The target is a formyl transferase C-terminal domain-containing protein.

Target sequence: MELIQKNEAQPRKQLKTKALKEAPKLTSENTQIDWSLPIDRIDLFIRGLSPFPSAWTLLINSGEEMKVKIFDCAVENADHTEAIGSLFRSKKELKVAVQGGYLYIKVMQLPAKRKMEIAALLNGYEFDTDAKFV

Starting nanobody, numbered sequentially along the chain: QVQLVESGGGLVQPGGSLRLSCAASGFTLGGYLAYWVRQAPGKGPEWLSHMLVALGFTKYTDSVKGRFTISRDNAKNTLYLQMNSLKPDDTAVYYCVALSLSNQGDLYWGQGTQVTVSS

Backbone model:
């Protein structure tokens, strides 16, 4: 059984497949944040996808679900027992509980809005006490 | 076996150049976010540059923008950092880091390569 096709002769052009077939395609699924991972993984994921194509998550707030993009964050290492993905806000800060501490959201984008620094976003958008990322 | 191996570090005078290499084995860089990170004595890690390898999109921190260039050679499965106009403040251990897009728990660090910028 030896009829082996070893000619790679393609009289037409194959340049598009050969030059570009080196990496898996980006999908919405593989740019979604996995909040179950350790804090340093999540920080790197957000950083590496910023500003394009951006990391995203679902925000559950006031009974609504919407897709938001996160562009910048800061790590606070801390022990806590908060539910992973729970959001905590102050006047100028928003943070999410994750494994190993809290990620402070610095720059975020709501649907159909411009990306914003978190202090400015908090002036115009209210997070309920049970808001979370998923 | 999965690993990242940096090379190309050394002693260089201010104003000089070095090219760091990061060879990946056991996985293909194209499915990853790739980073160059450095750590100077007594300081925390500093993110310098990253590449979304599938698209070739790159970003740099302000302290190295215009002086450093991240690039890749897909055939060699290797990431590079070209460092020009080096300053004493660039003295650090430089690490290559790769994070999987399809499995965000897969994070790999190289062993690091020393860069010393001194007269």
């Amino acid at each position: 059984m030896e009829l082996i096709q070893k000619n790679e002769a393609q009289p037409r052009k194959q340049l598009k497949t050969k030059a570009l077939k080196e990496a898996p395609k980006l999908t919405s699924e593989n740019t979604q944040i996995d909040w179950s991972l350790p804090i340093d993984r999540i920080d790197l994921f957000i950083r590496g996808l910023s500003p394009f194509p951006s990391a995203w998550t679902l925000l559950i707030n006031s009974g609504e679900e919407m897709k938001v993009k996160i562009f910048d964050c800061a790590v606070e290492n801390a022990d806590h027992t908060e539910a992973i993905g729970s959001l905590f806000r102050s006047k100028k800060e928003l943070k999410v509980a994750v494994q190993g501490g809290y990620l402070y959201i610095k720059v975020m984008q709501l649907p159909a809005k411009r990306k914003m620094e978190i202090a400015a976003l908090l002036n115009g958008y209210e997070f309920d006490t049970d808001a979370k990322f998923v | 076996q999965v690993q990242l191996v940096e090379s190309g570090g050394g002693l260089v005078q201010p104003g000089g150049s070095l090219r760091l290499s990061c060879a990946a084995s056991g996985f293909t860089l194209g499915g990853y976010l790739a980073y160059w990170v450095r750590q100077a004595p007594g300081k925390g890690p500093e993110w310098l540059s990253h590449m979304l390898v599938a698209l070739g999109f790159t970003k740099y921190t302000d302290s190295v923008k215009g002086r450093f260039t991240i690039s890749r050679d897909n055939a060699k499965n290797t990431l590079y950092l070209q460092m020009n106009s080096l300053k004493p403040d660039d003295t650090a251990v430089y690490y290559c880091v790769a994070l999987s897009l399809s499995n965000q728990g897969d994070l790999y660090w190289g062993q690091g390569t020393q860069v010393t910028v001194s007269s």

All structures and outcomes described here are computed predictions, and none has been measured in an experiment.

## Trial 1: G30N

In mutant G30N, predicted target binding is preserved. This CDR1 glycine only grazes target A23 and P24, and asparagine finds no lasting partner. The binder moves and its L52 leaves target L26, at no evident cost. The starting design remains the running best.

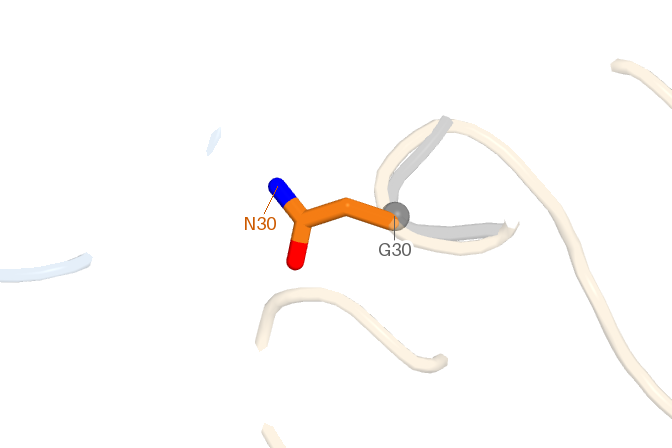
G30N, with the old binder overlaid on the new pose (old side chain gray, new orange) and no target residue, otherwise blue, near enough to draw. Throughout, dashed lines are the polar contacts of just the one model drawn; the text counts only contacts that most of the models share.

## Trial 2: F57Q

Modelled engagement of the target by the F57Q variant persists essentially unchanged. In CDR2, phenylalanine rests against target P51 and F52. Glutamine gives up P51 but stays against F52 and hydrogen-bonds to its backbone, apparently an even trade. F57 stays.

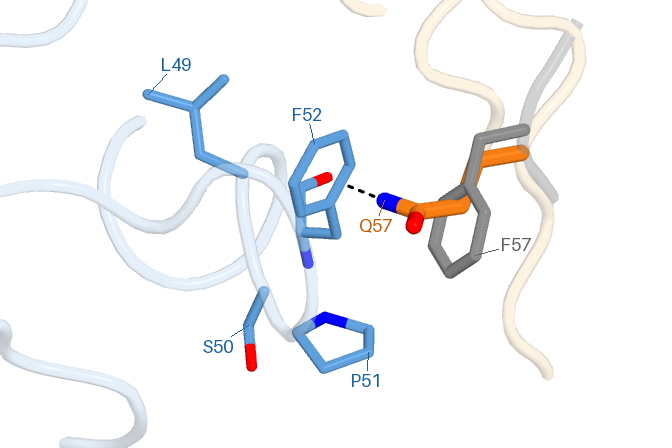
F57Q beside target L49, S50, P51 and F52.

## Trial 3: L52D

The L52D change seems to hurt predicted binding. This CDR2 leucine sits among target L26, L49 and P53, whereas the aspartate variant cannot be placed reliably. Burying a charge among nonpolar side chains is probably costly, and L52 is retained.

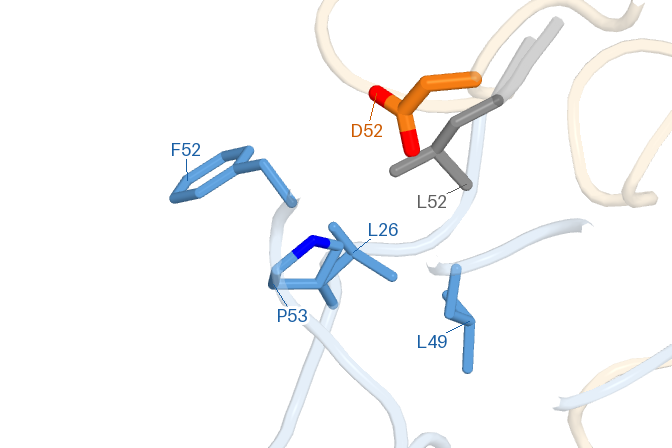
L52D overlaid on the earlier pose, with target L26, L49, F52 and P53.

## Trial 4: Y35R

Predicted affinity for the Y35R variant goes down sharply. The CDR1 tyrosine covers target L44 and G48 and hydrogen-bonds to the L44 backbone. With arginine, no dependable binding arrangement emerges. A flexible, charged chain is presumably a poor substitute for a ring lying against this helix, so Y35 stays.

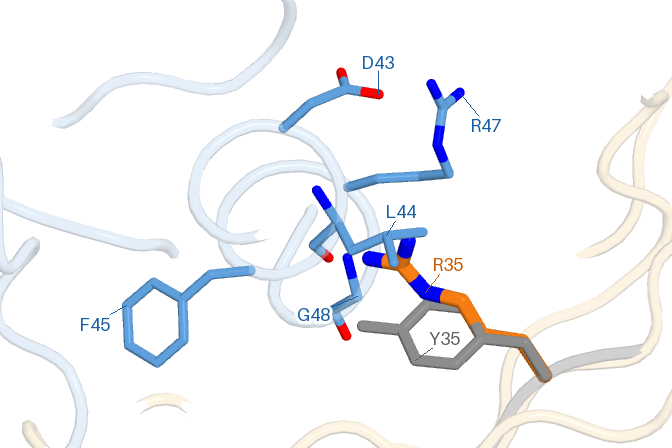
Y35R overlaid on the earlier pose, with target D43, L44, F45, R47 and G48.

## Trial 5: G105I

The binder bearing G105I is predicted to outperform the running best. Glycine in CDR3 merely brushes target L37 and R41, while isoleucine leans on L37 and hydrogen-bonds to R41 through its own backbone.

As the binder resettles, its T28 and K59 reach target L20 and P51, respectively, while its L55 leaves target F52 and its Q104 loses the bond to target D34. Covering the nonpolar L37 plausibly contributes to the gain. G105I is carried forward.

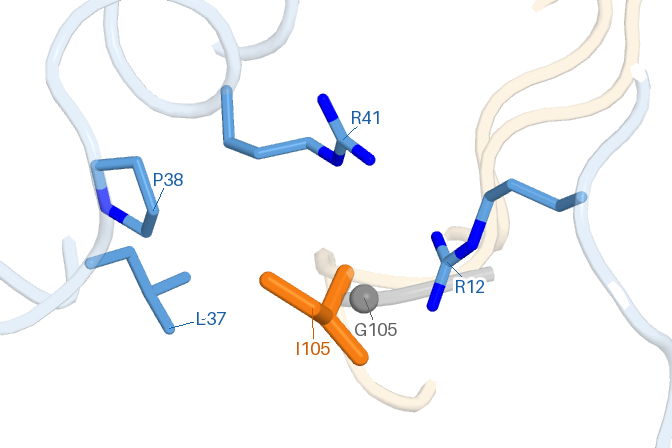
G105I, with the old binder overlaid on the new pose, near target R12, L37, P38 and R41.

## Trial 6: G31F

With G31F in place, the binder is predicted to underperform the running best. The CDR1 glycine hardly reaches target P24, whereas phenylalanine presses against E22, A23 and P24. The binder also moves, suggesting that accommodating the ring costs more than the added contact returns. G31 stays.

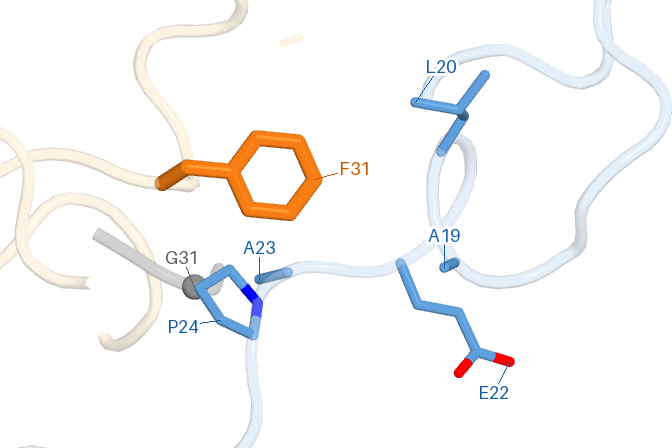
G31F beside target A19, L20, E22, A23 and P24.

## Trial 7: A54Q

In mutant A54Q, predicted target binding is enhanced. Alanine in CDR2 only skims target P24, but the longer glutamine hydrogen-bonds to its backbone, where the carbonyl can accept an amide hydrogen. That bond may outweigh what is lost as the binder adjusts: its T28 leaves target L20, and its L52 leaves target L26. A54Q joins G105I in the running best.

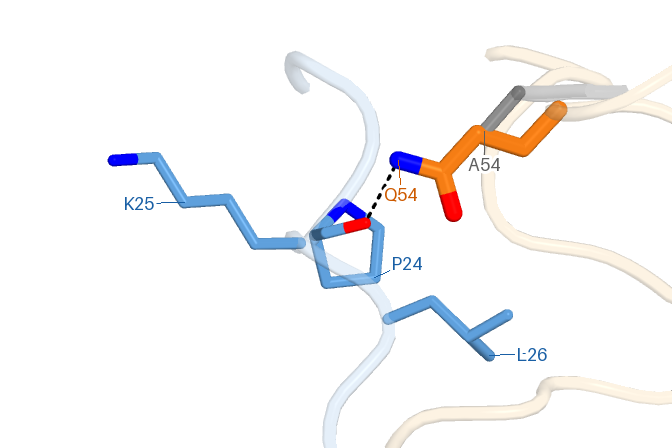
A54Q beside target P24, K25 and L26.

## Trial 8: L107Y

Modelled engagement of the target by the L107Y variant wanes greatly. This CDR3 leucine lies against target R41 and L44, while tyrosine keeps only R41 in an altered pose. The larger, rigid ring probably cannot fit against L44 as the branched leucine does. The replacement is dropped.

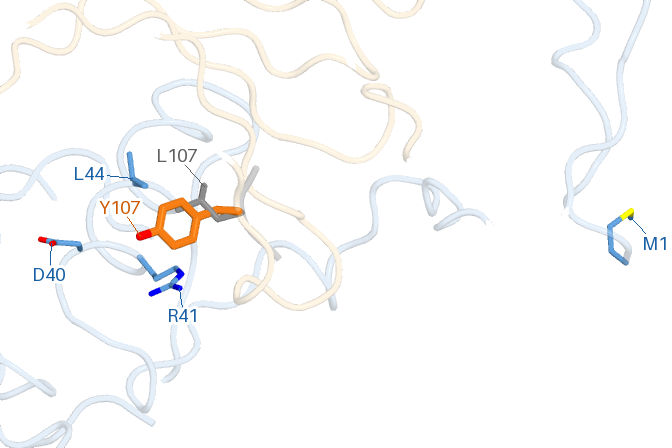
L107Y beside target M1, D40, R41 and L44.

## Trial 9: L101I

The L101I change seems to hurt predicted binding. Leucine in CDR3 sits loosely by target L26, N30, F45 and L49, and isoleucine makes firmer contact with L26 and N30. However, binder Y35 and W47 lose target R47, and binder L52 loses target L49. Branching closer to the backbone may disturb the surrounding fit. L101 stays.

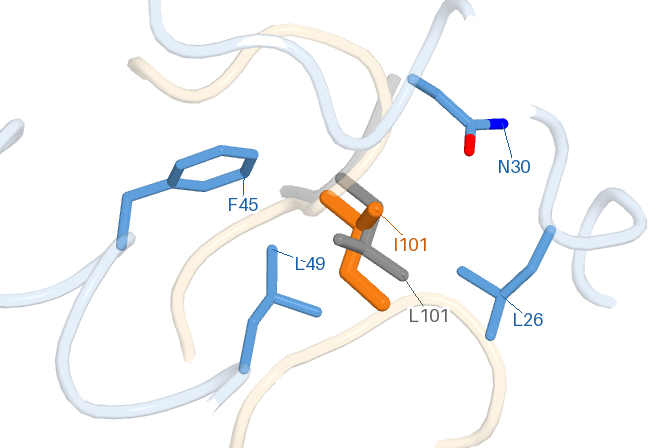
L101I among target L26, N30, F45 and L49.

## Trial 10: G31W

Predicted affinity for the G31W variant goes down steeply. Where glycine now just grazes target A23, tryptophan reaches L15, L20 and P24, and the binder is repositioned. Together with G31F, this suggests that the CDR1 site tolerates large rings poorly, even when they find partners. Glycine is kept.

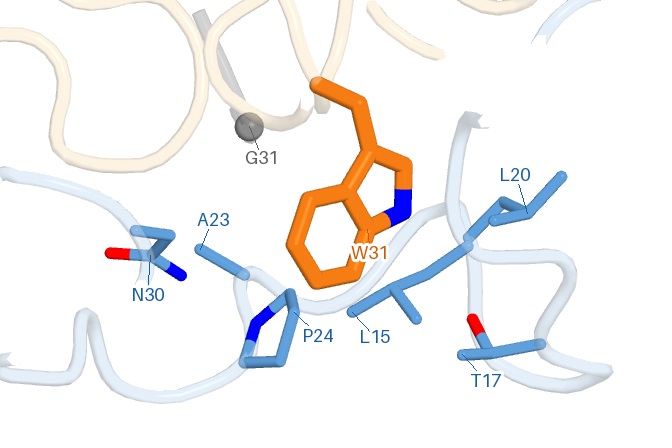
G31W near target L15, T17, L20, A23, P24 and N30.

## Trial 11: I105G

The binder bearing I105G is predicted to underperform the running best by a wide margin. Restoring glycine preserves the backbone hydrogen bond to target R41 but removes the contact with L37. The binder also moves, and its K59 leaves target P51. Since the bond survives, the benefit of position 105 likely depends on having a side chain. I105 is retained.

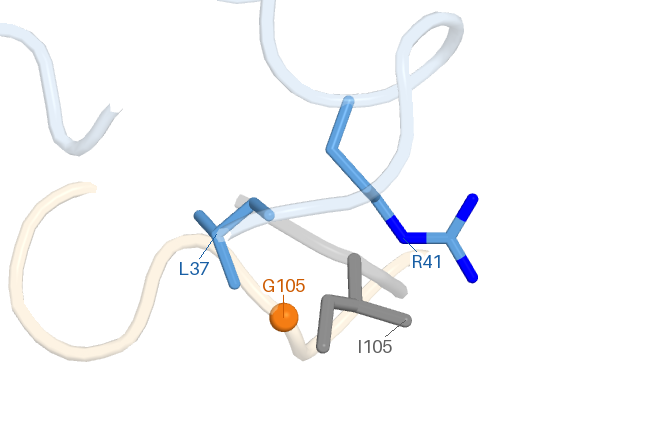
I105G beside target L37 and R41.

## Trial 12: L99F

With L99F in place, the binder is expected to underperform the running best. The CDR3 leucine contacts target L44 and F45, and phenylalanine adds R41. Nearby, binder L101 closes onto target F45 and L49, while binder L33 loses F45. The ring may crowd an already well-fitted patch, though the contacts leave the cause uncertain. L99 stays.

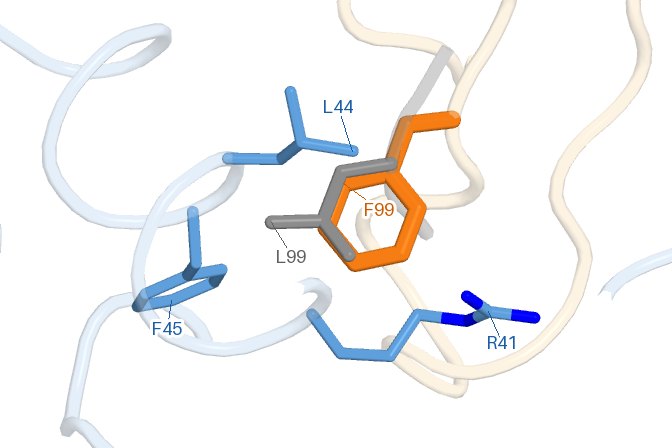
L99F against target R41, L44 and F45.

## Trial 13: Q104L

In mutant Q104L, predicted target binding is diminished. Either side chain at this CDR3 position rests on target L37 and F45, but only glutamine can hydrogen-bond to the backbone of target Q32. With leucine, the binder also moves and its L99 loses target F45. The amide appears to help position the loop, and Q104 is kept.

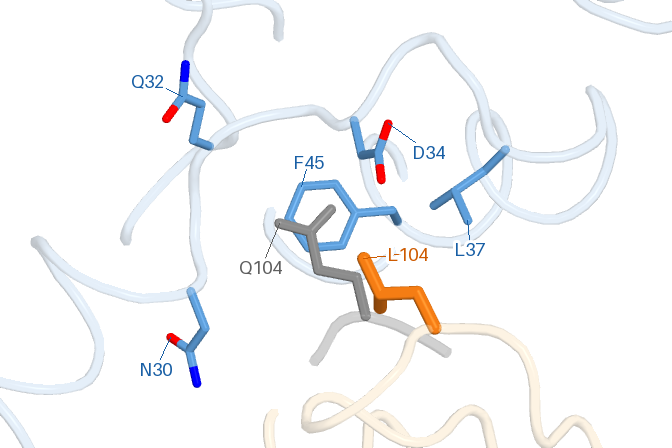
Q104L among target N30, Q32, D34, L37 and F45.

## Trial 14: L101A

Modelled engagement of the target by the L101A variant wanes sharply. Leucine lightly touches target L26, N30, F45 and L49, while alanine only brushes N30 and F45 from a changed pose. Such faint contacts hardly explain so large a loss, but leucine may fill a space that alanine leaves empty. L101 stays.

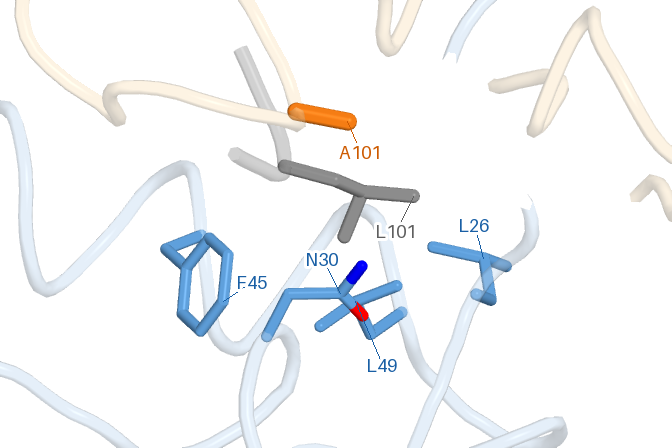
L101A among target L26, N30, F45 and L49.

## Trial 15: I105R

The I105R change seems to help predicted binding. Like isoleucine, arginine lies against target L37, presumably using its hydrocarbon stem, and bonds to R41 through its own backbone. The gain may arise elsewhere in CDR3, where L101 settles against target L49 and Q104 regains its bond to the backbone of target D34. I105R is carried forward alongside A54Q.

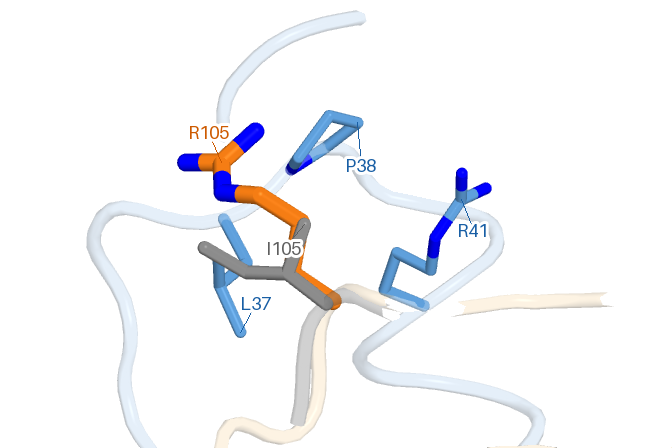
I105R beside target L37, P38 and R41.

## Trial 16: T28N

Predicted affinity for the T28N variant stays about the same. This CDR1 threonine has no persistent partner in the running best, and asparagine only skirts target L20, K21 and A23. The position appears peripheral, and T28 stays.

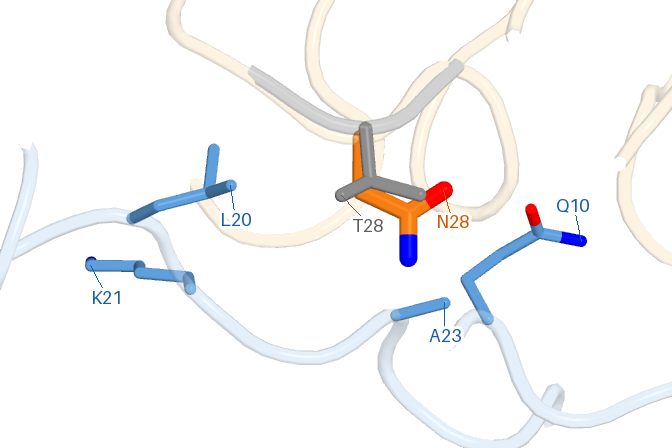
T28N, with the old binder overlaid on the new pose, near target Q10, L20, K21 and A23.

## Trial 17: H50Y

The binder bearing H50Y is predicted to fall far below the running best. The CDR2 histidine nestles against target R47 and G48 and hydrogen-bonds to the backbones of R47 and S50. Tyrosine still touches R47 but makes neither bond. As the binder moves, its W47 loses target R47 and its L101 loses target L49.

New contacts from binder F57 and K59 do not compensate, which suggests that the compact histidine ring puts its nitrogens where tyrosine has no equivalent. H50 is retained.

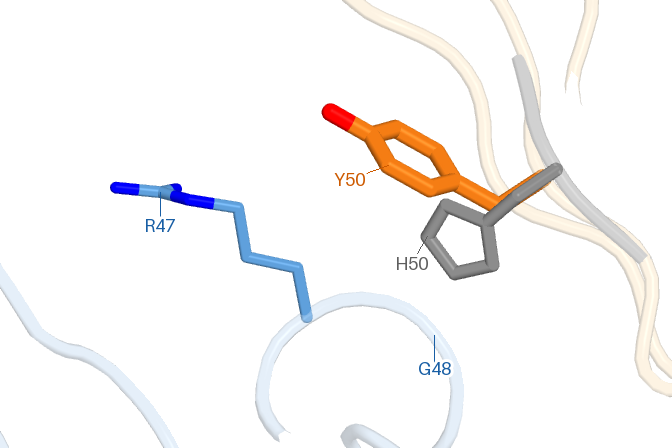
H50Y, with the old binder overlaid on the new pose, beside target R47 and G48.

## Trial 18: R105K

With R105K in place, the binder roughly matches the running best in predicted binding. Lysine keeps the contact with target L37 and the backbone bond to R41, although binder Q104 slips off L37. Either long, positively charged side chain seems to serve, and R105 stays.

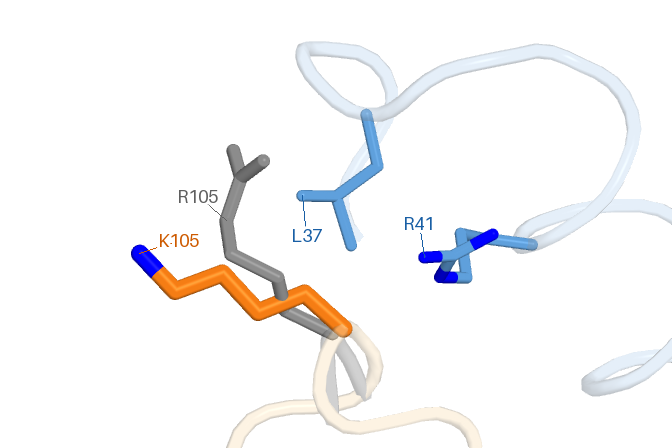
R105K, with the old binder overlaid on the new pose, beside target L37 and R41.

## The resulting design

The overall best carries A54Q and G105R. It is predicted to bind far better than the starting nanobody, and its interface is modelled with confidence.

Final sequence: QVQLVESGGGLVQPGGSLRLSCAASGFTLGGYLAYWVRQAPGKGPEWLSHMLVQLGFTKYTDSVKGRFTISRDNAKNTLYLQMNSLKPDDTAVYYCVALSLSNQRDLYWGQGTQVTVSS

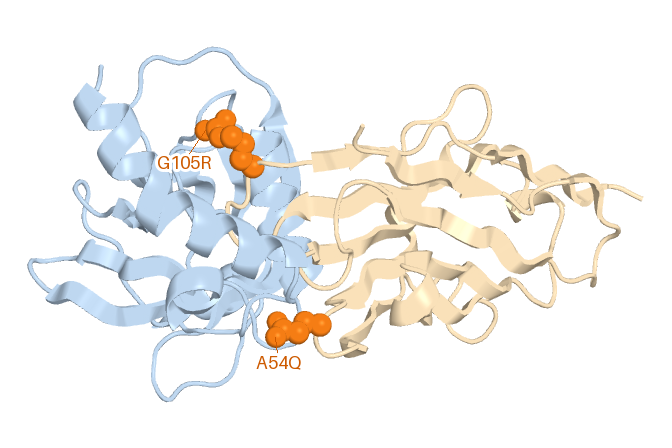
The whole final complex, with the target pale blue, the binder pale orange and the side chains that differ from the start as orange spheres.

## What this target wants

The predictions favor a closely fitted, mostly nonpolar surface over the target helix bearing L44, F45, R47, G48 and L49. Binder L33, Y35, W47, L52, L99, L101 and L107 supply it, although L33 and W47 are untested. Leucine fares better than every alternative tried at 52, 99, 101 and 107.

They also favor polar side chains that reach the target's backbone: binder H50 to target R47 and S50, binder Q54 to target P24, and binder Q104 to target Q32 and D34, along with the bond from binder Y35 to target L44. Binder position 105 benefits from a side chain that covers target L37, preferably arginine or lysine. Binder positions 28, 30 and 57 accept the amide side chains tried, without gain.

On the binder, the predictions argue against aspartate at 52, arginine at 35, leucine at 104, larger aromatic side chains at 31, 50, 99 and 107, and cutting 101 or 105 down to a minimal residue.